The target is LYR motif-containing protein 2 from Polyphaga. Its binding site is a mostly helical surface where aromatic and aliphatic side chains lie among polar and charged ones.

Target sequence: MMSKSPKHVYSLKHFILKGEVKNLYRQFLKTARQVPDKNYRDELKKWIQTDFRNNANTTDEYAIKMLIQNGKKSLQQLKISLNLAK

Starting design, a 92-residue minibinder: NNDENNFLSMQLFFLIMGLVKYLLAVQKYLSPEKVKELRKKIRKLRQKARKLAKKAKTKKARKAVLAQVKKDTAKLKREIKRLVAEALAARQ

Modelled complex:
């Protein structure tokens, strides 16, 4: 990474990372809709909403990158698990 | 510090979601009553993890919470694996 980047470049990078978190959140909610039990589906929706809301104000780039990396892996595994549950 | 607590919170979320994912994958081998019981245990584990995370004020405390929740999730995962193995063995 270059030394101290211009503010616009740093801001664009943060904007892109925040967009990825928002997309990850949306995909988790969409995937959770596939859970067959209504009560558990509603419970998981609330879990996802709560924990992603708490991270909406995260500004640390490293933390955001790690969240995205871990989240993409977790989402992929959740999709696989739901296919196996069929 | 909010960023550090948010980071811990998400680490714990993904860790516990690992149990949710595993149970979803294997619940077809278990009775509905056993699945309900295990879901309740996972919910209680999450509640405990959230309480511990709220109390963690230092980096050392946050690492300790993560380690404790890792232990708790590993224990419950072993219980689920044992129950599934018993159910599969009974089919033979």
């Amino acid at each position: 990474m270059m030394s101290k980047s211009p503010k616009h470049v740093y801001s664009l990078k943060h904007f892109i990372l925040k967009g990825e978190v928002k997309n990850l959140y949306r995909q988790f909610l969409k995937t959770a809709r596939q859970v067959p039990d209504k009560n558990y589906r509603d419970e998981l929706k609330k879990w996802i909403q709560t924990d992603f809301r708490n991270n909406a104000n995260t500004t640390d780039e490293y933390a955001i990158k790690m969240l995205i990396q871990n989240g993409k892996k977790s989402l992929q595994q959740l999709k696989i698990s739901l296919n196996l549950a069929k | 510090n909010n960023d550090e607590n948010n980071f811990l919170s998400m680490q714990l979320f993904f860790l516990i979601m690992g149990l949710v994912k595993y149970l979803l994958a294997v619940q077809k081998y278990l009775s509905p009553e056993k699945v309900k019981e295990l879901r309740k245990k996972i919910r209680k584990l999450r509640q405990k993890a959230r309480k511990l995370a709220k109390k963690a004020k230092t980096k050392k405390a946050r690492k300790a919470v993560l380690a404790q929740v890792k232990k708790d999730t590993a224990k419950l995962k072993r219980e689920i694996k044992r129950l599934v193995a018993e159910a599969l063995a009974a089919r033979q």

The binder lays its first helix along the site, while its second offers arginines to the target's Asp37, Glu43 and Asp51. Each round makes one or two substitutions in the running best, which at first is this starting binder. However plausible they look, all structures and binding effects here are computed, not measured.

## Round 1: Asp3 and Phe13

Would the binder be expected to bind less well with leucine in place of Asp3 and aspartate in place of Phe13?

Result: Yes, far less well. Asp3 hydrogen-bonds to the target's Thr59 and Asp60, and Phe13 rests against its Trp47, Ile48, Asp51 and Phe52. With both replaced, the binder cannot be placed reliably. Burying a charge is a likely cost, but the two effects cannot be separated.

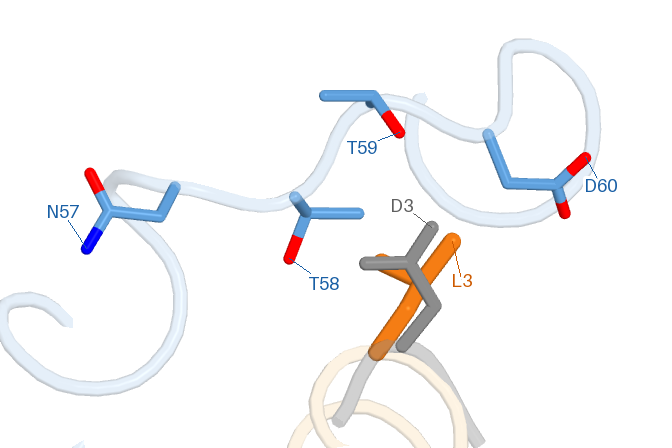
Leucine (orange) in place of Asp3 (gray), overlaid on the earlier pose, with target Asn57, Thr58, Thr59 and Asp60 in blue. The close-ups each come from a single predicted structure, whose polar contacts are dashed; some don't hold up in repeat predictions, and the text doesn't count them.

## Round 2: Phe14

Does serine in place of Phe14 make the modelled binder stickier?

Result: No, much less sticky. The phenylalanine ring covers the target's Phe28, Asn70, Gly71 and Ser74, whereas serine only grazes Asn70, probably being too short for this patch. The binder's Met10 and Phe13 lose some packing too.

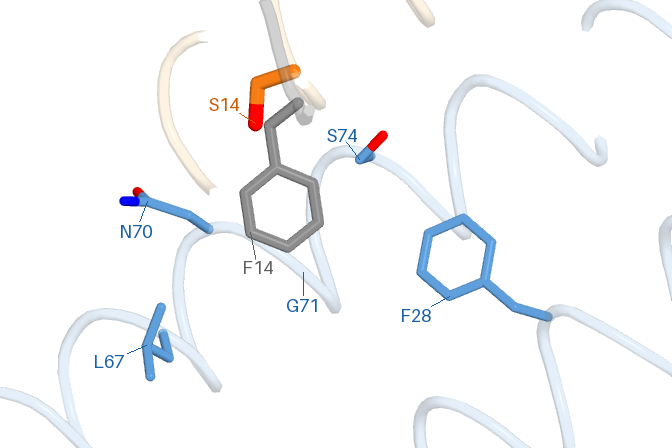
Serine in place of Phe14, with target Phe28, Asn70, Gly71 and Ser74.

## Round 3: Arg50

With lysine in place of Arg50, does the binder gain or lose predicted affinity?

Result: Neither; it is about the same, and arginine stays. Both side chains are long and positive, and both merely brush the target's Thr50.

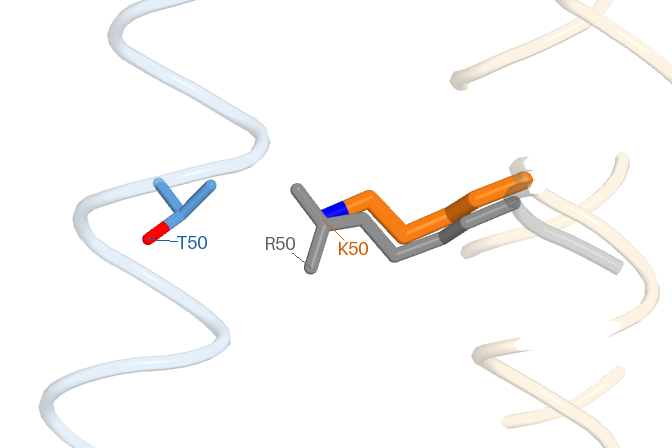
Lysine in place of Arg50, beside target Thr50.

## Round 4: Leu24

Does isoleucine in place of Leu24 improve predicted binding?

Result: Yes, and this becomes the running best. Leucine touches the target's Val35 and Leu82, while isoleucine lies against Ser81 and Leu82. Branching nearer the backbone may fit this target helix better. Elsewhere, binder Phe13 picks up target Phe28, although binder Arg46 loses its salt bridge to target Asp51.

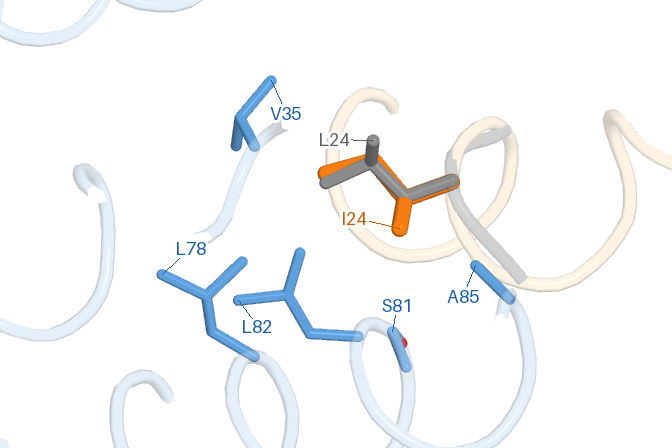
Isoleucine in place of Leu24, with target Val35, Ser81 and Leu82.

## Round 5: Tyr22

Would histidine in place of Tyr22 be expected to weaken binding?

Result: No, it is predicted to bind better, and histidine is carried forward. Neither residue keeps a lasting contact with the target. The binder's Met17 newly meets target Phe28, so the benefit may be indirect, but nothing at position 22 explains it.

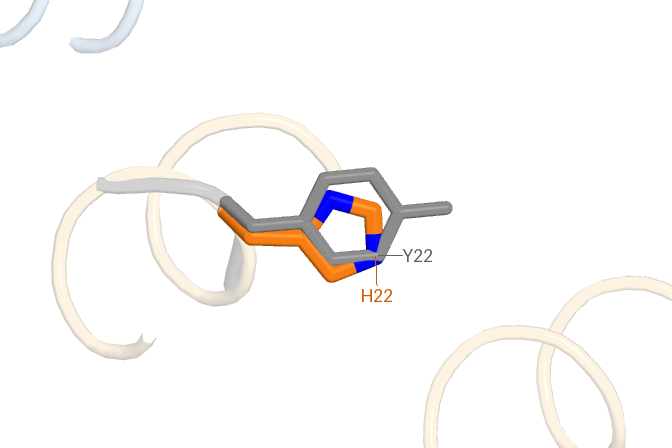
Histidine in place of Tyr22, with no target residue near enough to draw.

## Round 6: Phe13

Is the binder predicted to be stickier with glutamate in place of Phe13?

Result: No, far less sticky. Phe13 now nestles among the target's Phe28, Trp47, Ile48, Asp51 and Phe52, and the glutamate variant has no dependable bound arrangement. A carboxylate is probably doubly unwelcome here, shedding water to enter a greasy patch and facing the like charge of Asp51.

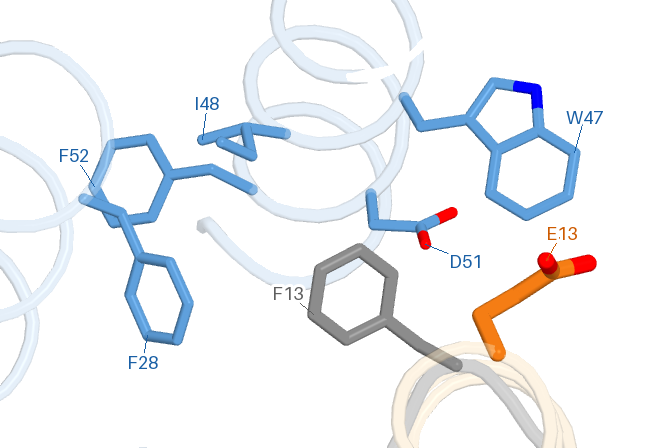
Glutamate in place of Phe13, with target Phe28, Trp47, Ile48, Asp51 and Phe52.

## Round 7: Lys21 and Arg39

Does computed affinity rise or fall with histidine in place of both Lys21 and Arg39?

Result: It falls sharply. His21 keeps lysine's packing against target Gln77 and Leu78, but its side chain hydrogen-bonds to Ser74 instead of Gln77. His39 still touches target Tyr40 but loses arginine's salt bridge to Asp37. Binder Phe13 and Met17 also let go of target Phe28. Either substitution could be responsible.

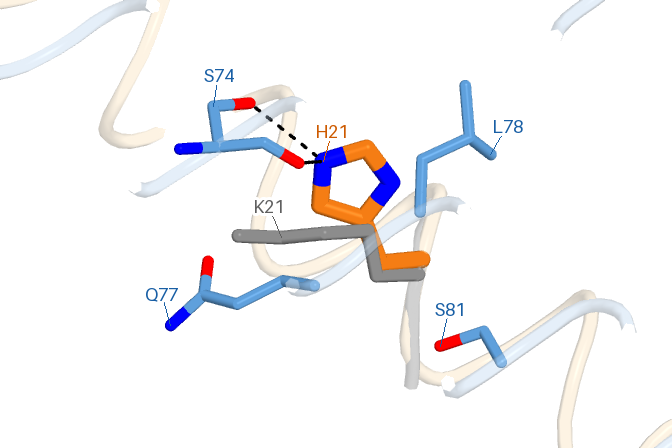
Histidine in place of Lys21, with target Ser74, Gln77, Leu78 and Ser81.

## Round 8: Lys21

Does tryptophan in place of Lys21 improve modelled binding?

Result: No, it makes it worse. Tryptophan reaches the target's Phe28 and hydrogen-bonds to Ser74, giving up lysine's bond to Gln77. Binder helix 2 gains contacts, but Ile16 and Val20 lose target Trp47, and Met17 loses target Phe28. The bulky ring may unseat helix 1.

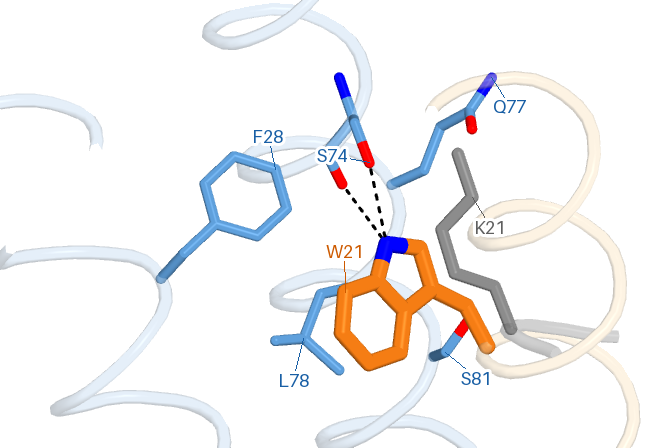
Tryptophan in place of Lys21, with target Phe28, Ser74, Gln77 and Leu78.

## Round 9: Ile24 and Arg43

Would predicted binding suffer with methionine in place of Ile24 and tyrosine in place of Arg43?

Result: Yes, severely. Ile24 sits against target Ser81 and Leu82, and Arg43 forms a salt bridge with target Glu43. Neutral tyrosine cannot supply that charge, and methionine is floppier than isoleucine. The variant's placement is too uncertain to show which matters.

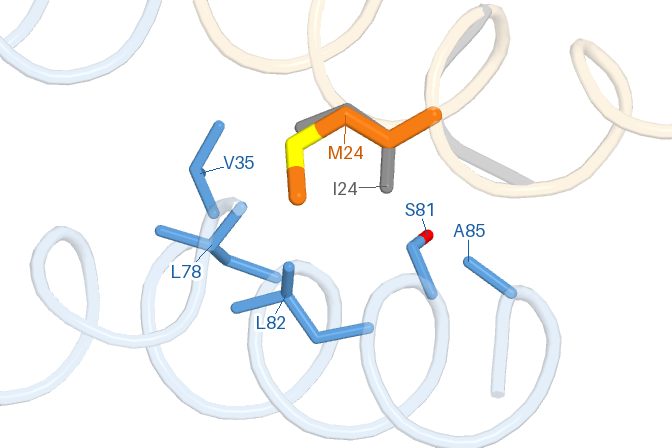
Methionine in place of Ile24, overlaid on the earlier pose, with target Val35, Ser81 and Leu82.

## Round 10: Lys21 and Glu86

Do serine in place of Lys21 and lysine in place of Glu86 make the modelled binder stickier?

Result: Yes, stickier, and both join the running best. Ser21 loses the hydrogen bond to target Gln77 but keeps the packing against Gln77 and Leu78 and the backbone bond to Ser81. Position 86, on binder helix 3, has no stable target contact before or after. A small residue may fit more easily at 21, though neither substitution can take sole credit.

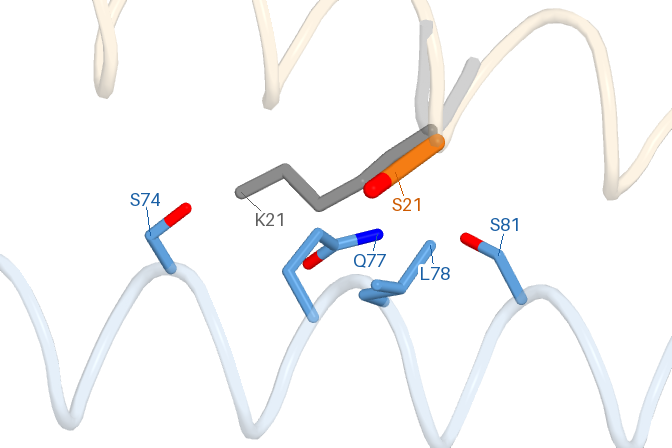
Serine in place of Lys21, with target Ser74, Gln77, Leu78 and Ser81.

## Round 11: Ser21

With histidine in place of Ser21, is predicted affinity gained or lost?

Result: It is lost, by a wide margin. Histidine keeps serine's contacts and adds packing and hydrogen bonds with target Ser74, yet binder Phe13 loses target Phe28. As in rounds 7 and 8, a ring here seems to disturb hydrophobic packing along the helix, which new hydrogen bonds do not repay.

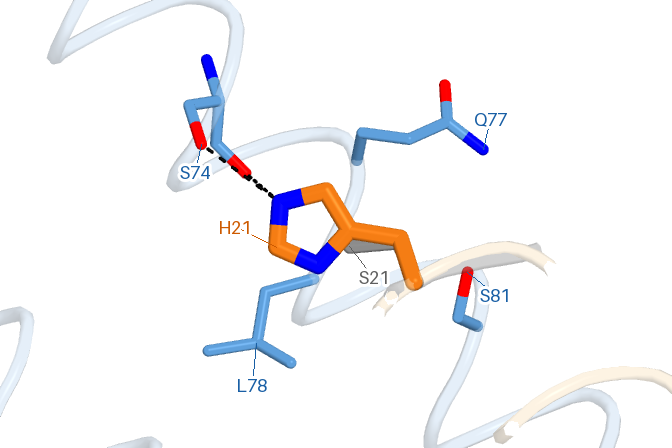
Histidine in place of Ser21, with target Ser74, Gln77, Leu78 and Ser81.

## Round 12: Glu4

Does aspartate in place of Glu4 improve computed binding?

Result: No, it is roughly neutral, so glutamate remains. The side chain shortens while keeping its charge, and neither version consistently engages the target.

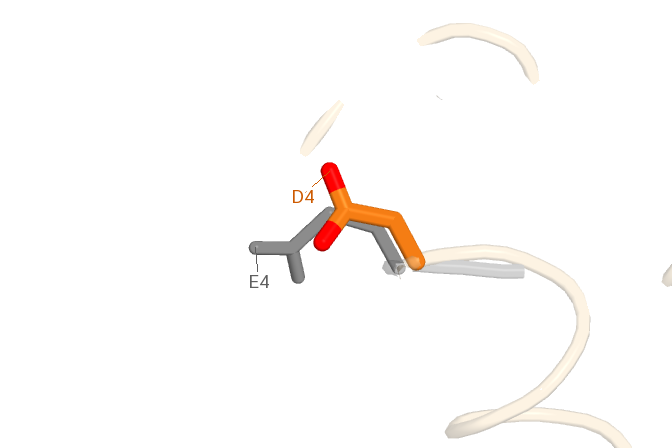
Aspartate in place of Glu4, with no target residue within drawing range.

## Round 13: Ala61

Would a variant with glutamate in place of Ala61 be expected to bind less well?

Result: No, about as well, and it is not kept. Neither residue holds on to the target from this spot on helix 3. Contacts shift elsewhere in the interface, with no clear net effect.

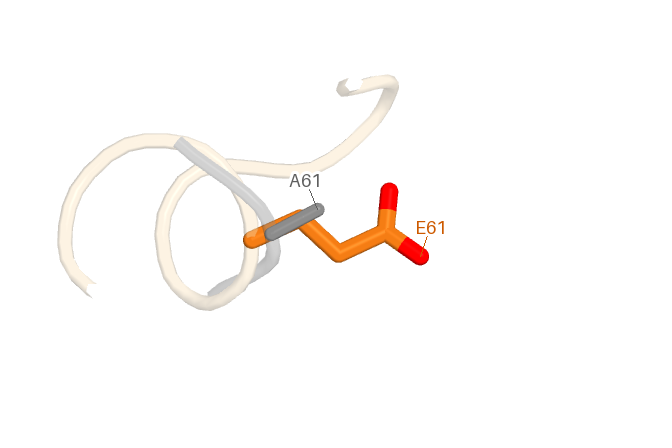
Glutamate in place of Ala61, with no target residue close enough to show.

## Round 14: Val20

Is alanine in place of Val20 predicted to make the binder stickier?

Result: No, about equally sticky, and valine stays. Valine presses against the target's Tyr40, Leu44 and Trp47, which alanine hardly reaches. New contacts may compensate: the backbone of binder Gly18 bonds to target Gln77, and binder Ile24 meets target Tyr40.

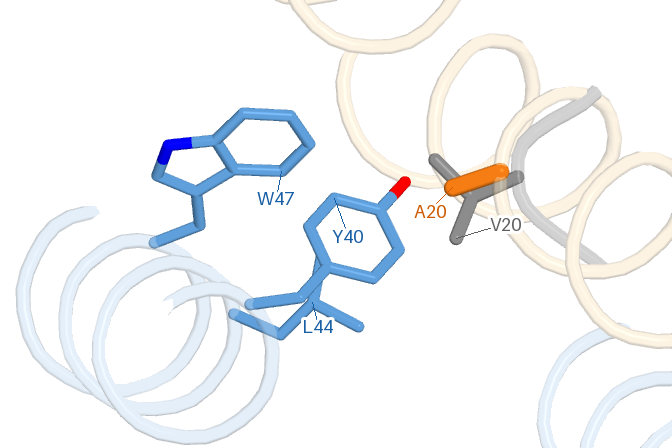
Alanine in place of Val20, with target Tyr40, Leu44 and Trp47.

## Round 15: Met10 and Ser21

Does the binder gain or lose modelled affinity with histidine in place of Met10 and glycine in place of Ser21?

Result: It loses a great deal. Met10 lies across target Asp51, Phe52, Asn55 and Leu67; histidine hydrogen-bonds to Asp51 but gives up Phe52. Gly21 keeps the backbone bond to target Ser81 while losing Gln77 and Leu78. Both changes thin the packing, and glycine may also loosen the helix, so the blame cannot be divided.

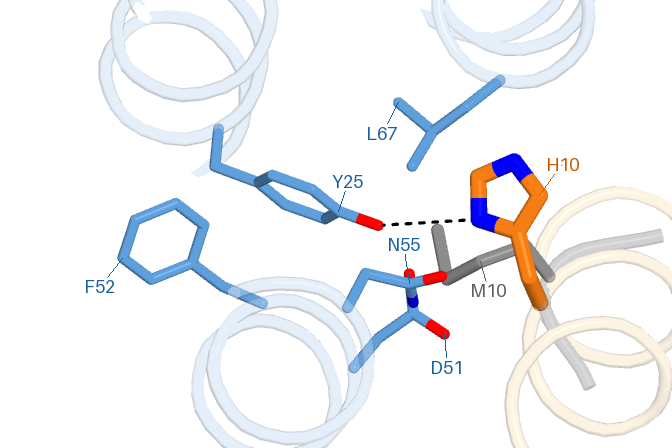
Histidine in place of Met10, with target Asp51, Phe52, Asn55 and Leu67.

## Round 16: Phe14

Does asparagine in place of Phe14 improve predicted binding?

Result: No, it is roughly neutral, and phenylalanine is retained. Asparagine gives up the ring's contacts with target Phe28, Leu67 and Gly71, but stays against Asn70 and hydrogen-bonds to Ser74. That bond, which serine lacks in round 2, may offset the lost packing.

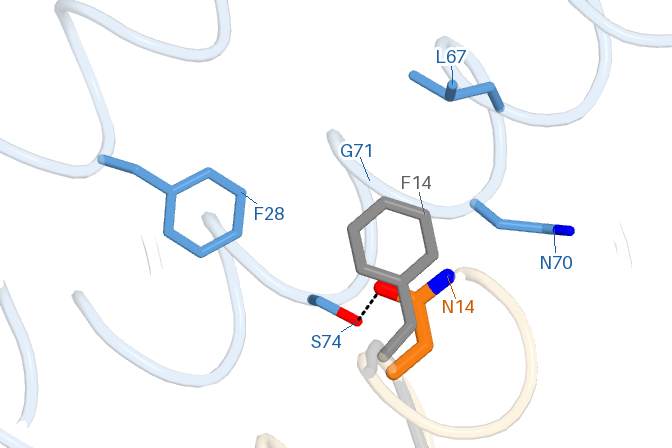
Asparagine in place of Phe14, with target Phe28, Leu67, Asn70, Gly71 and Ser74.

## Round 17: Asn6 and Val20

Would isoleucine in place of both Asn6 and Val20 weaken computed binding?

Result: Yes, it is predicted to bind less well. Ile6 keeps the contact with target Asn55 and adds Thr58, while Ile20 touches target Tyr40, Leu44 and Trp47 just as valine does. These contacts do not explain the decline or single out either substitution.

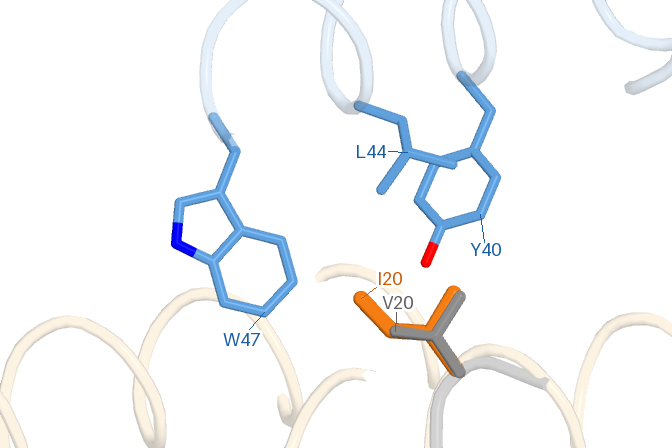
Isoleucine in place of Val20, with target Tyr40, Leu44 and Trp47.

## Round 18: Asn6

Does serine in place of Asn6 make the modelled binder stickier?

Result: No, about equally sticky, so asparagine stays. Serine preserves the contact with target Asn55 and adds a hydrogen bond to the backbone of Asn54. Either small polar residue appears to suit this polar edge.

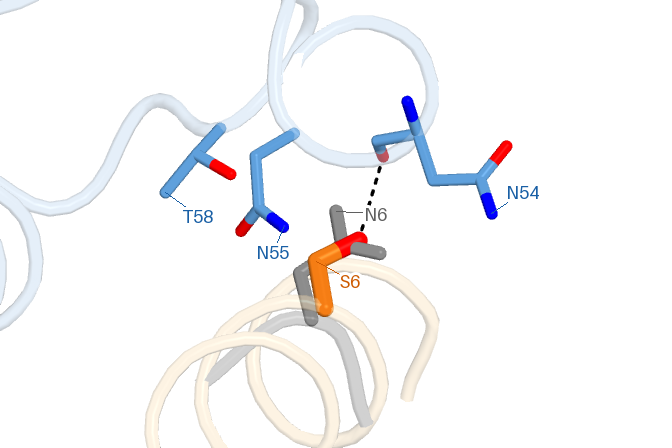
Serine in place of Asn6, with target Asn54, Asn55 and Thr58.

## Round 19: Phe14

Does leucine in place of Phe14 raise or lower predicted affinity?

Result: It lowers it. Leucine still reaches target Phe28, Asn70 and Gly71 but misses Leu67 and Ser74. Phenylalanine and asparagine both engage target Ser74, whereas leucine and serine do not, so reaching it may matter more than hydrophobicity alone.

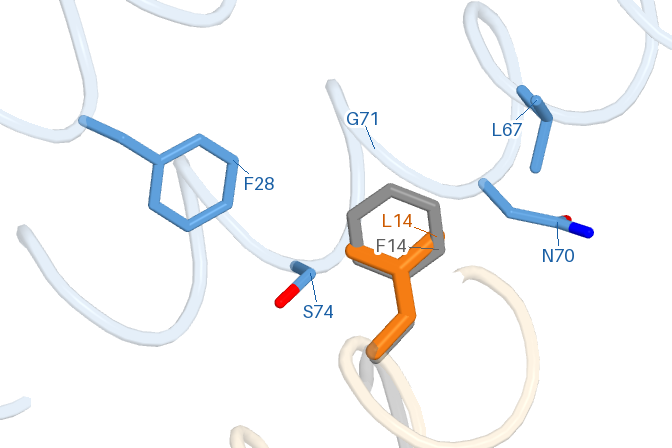
Leucine in place of Phe14, with target Phe28, Leu67, Asn70, Gly71 and Ser74.

## The final design

The overall best comes from round 10 and is predicted to bind far better than the start, with a confidently modelled interface. It carries serine in place of Lys21, histidine in place of Tyr22, isoleucine in place of Leu24 and lysine in place of Glu86.

Final sequence: NNDENNFLSMQLFFLIMGLVSHLIAVQKYLSPEKVKELRKKIRKLRQKARKLAKKAKTKKARKAVLAQVKKDTAKLKREIKRLVAKALAARQ

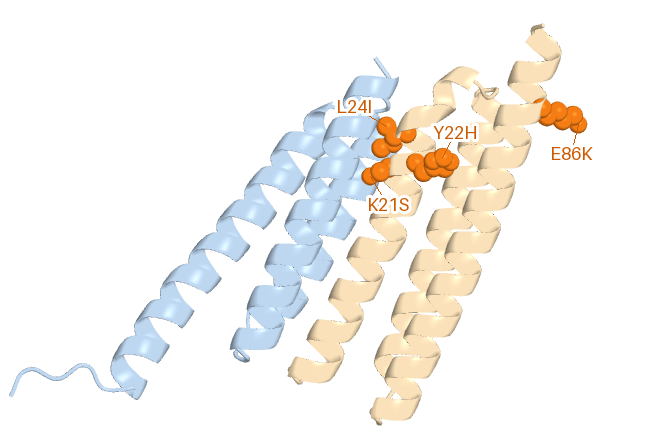
The final complex, with the target pale blue, the binder pale orange and side chains that differ from the start as orange spheres.

## What this target wants

The predictions favor a hydrophobic face on binder helix 1, centered on Phe13 and flanked by Met10 and Met17, against the target's Phe28, Trp47 and Phe52. At binder position 14 they favor a side chain that reaches target Ser74, either phenylalanine or asparagine. Isoleucine is preferred to leucine at 24, valine or alanine serves at 20, and a small polar residue suits 6. Serine does well at 21, though it is introduced only together with Lys86, and histidine helps at 22 for unclear reasons.

On helix 2, the final model pairs binder Arg39, Arg43, Arg46 and Arg50 with the target's acidic side chains. Positive charge there looks worth keeping, although the evidence for 39 and 43 comes from double substitutions.

The predictions argue against an acid at binder position 13, serine or leucine at 14, and histidine or tryptophan at 21, even when those rings form new hydrogen bonds.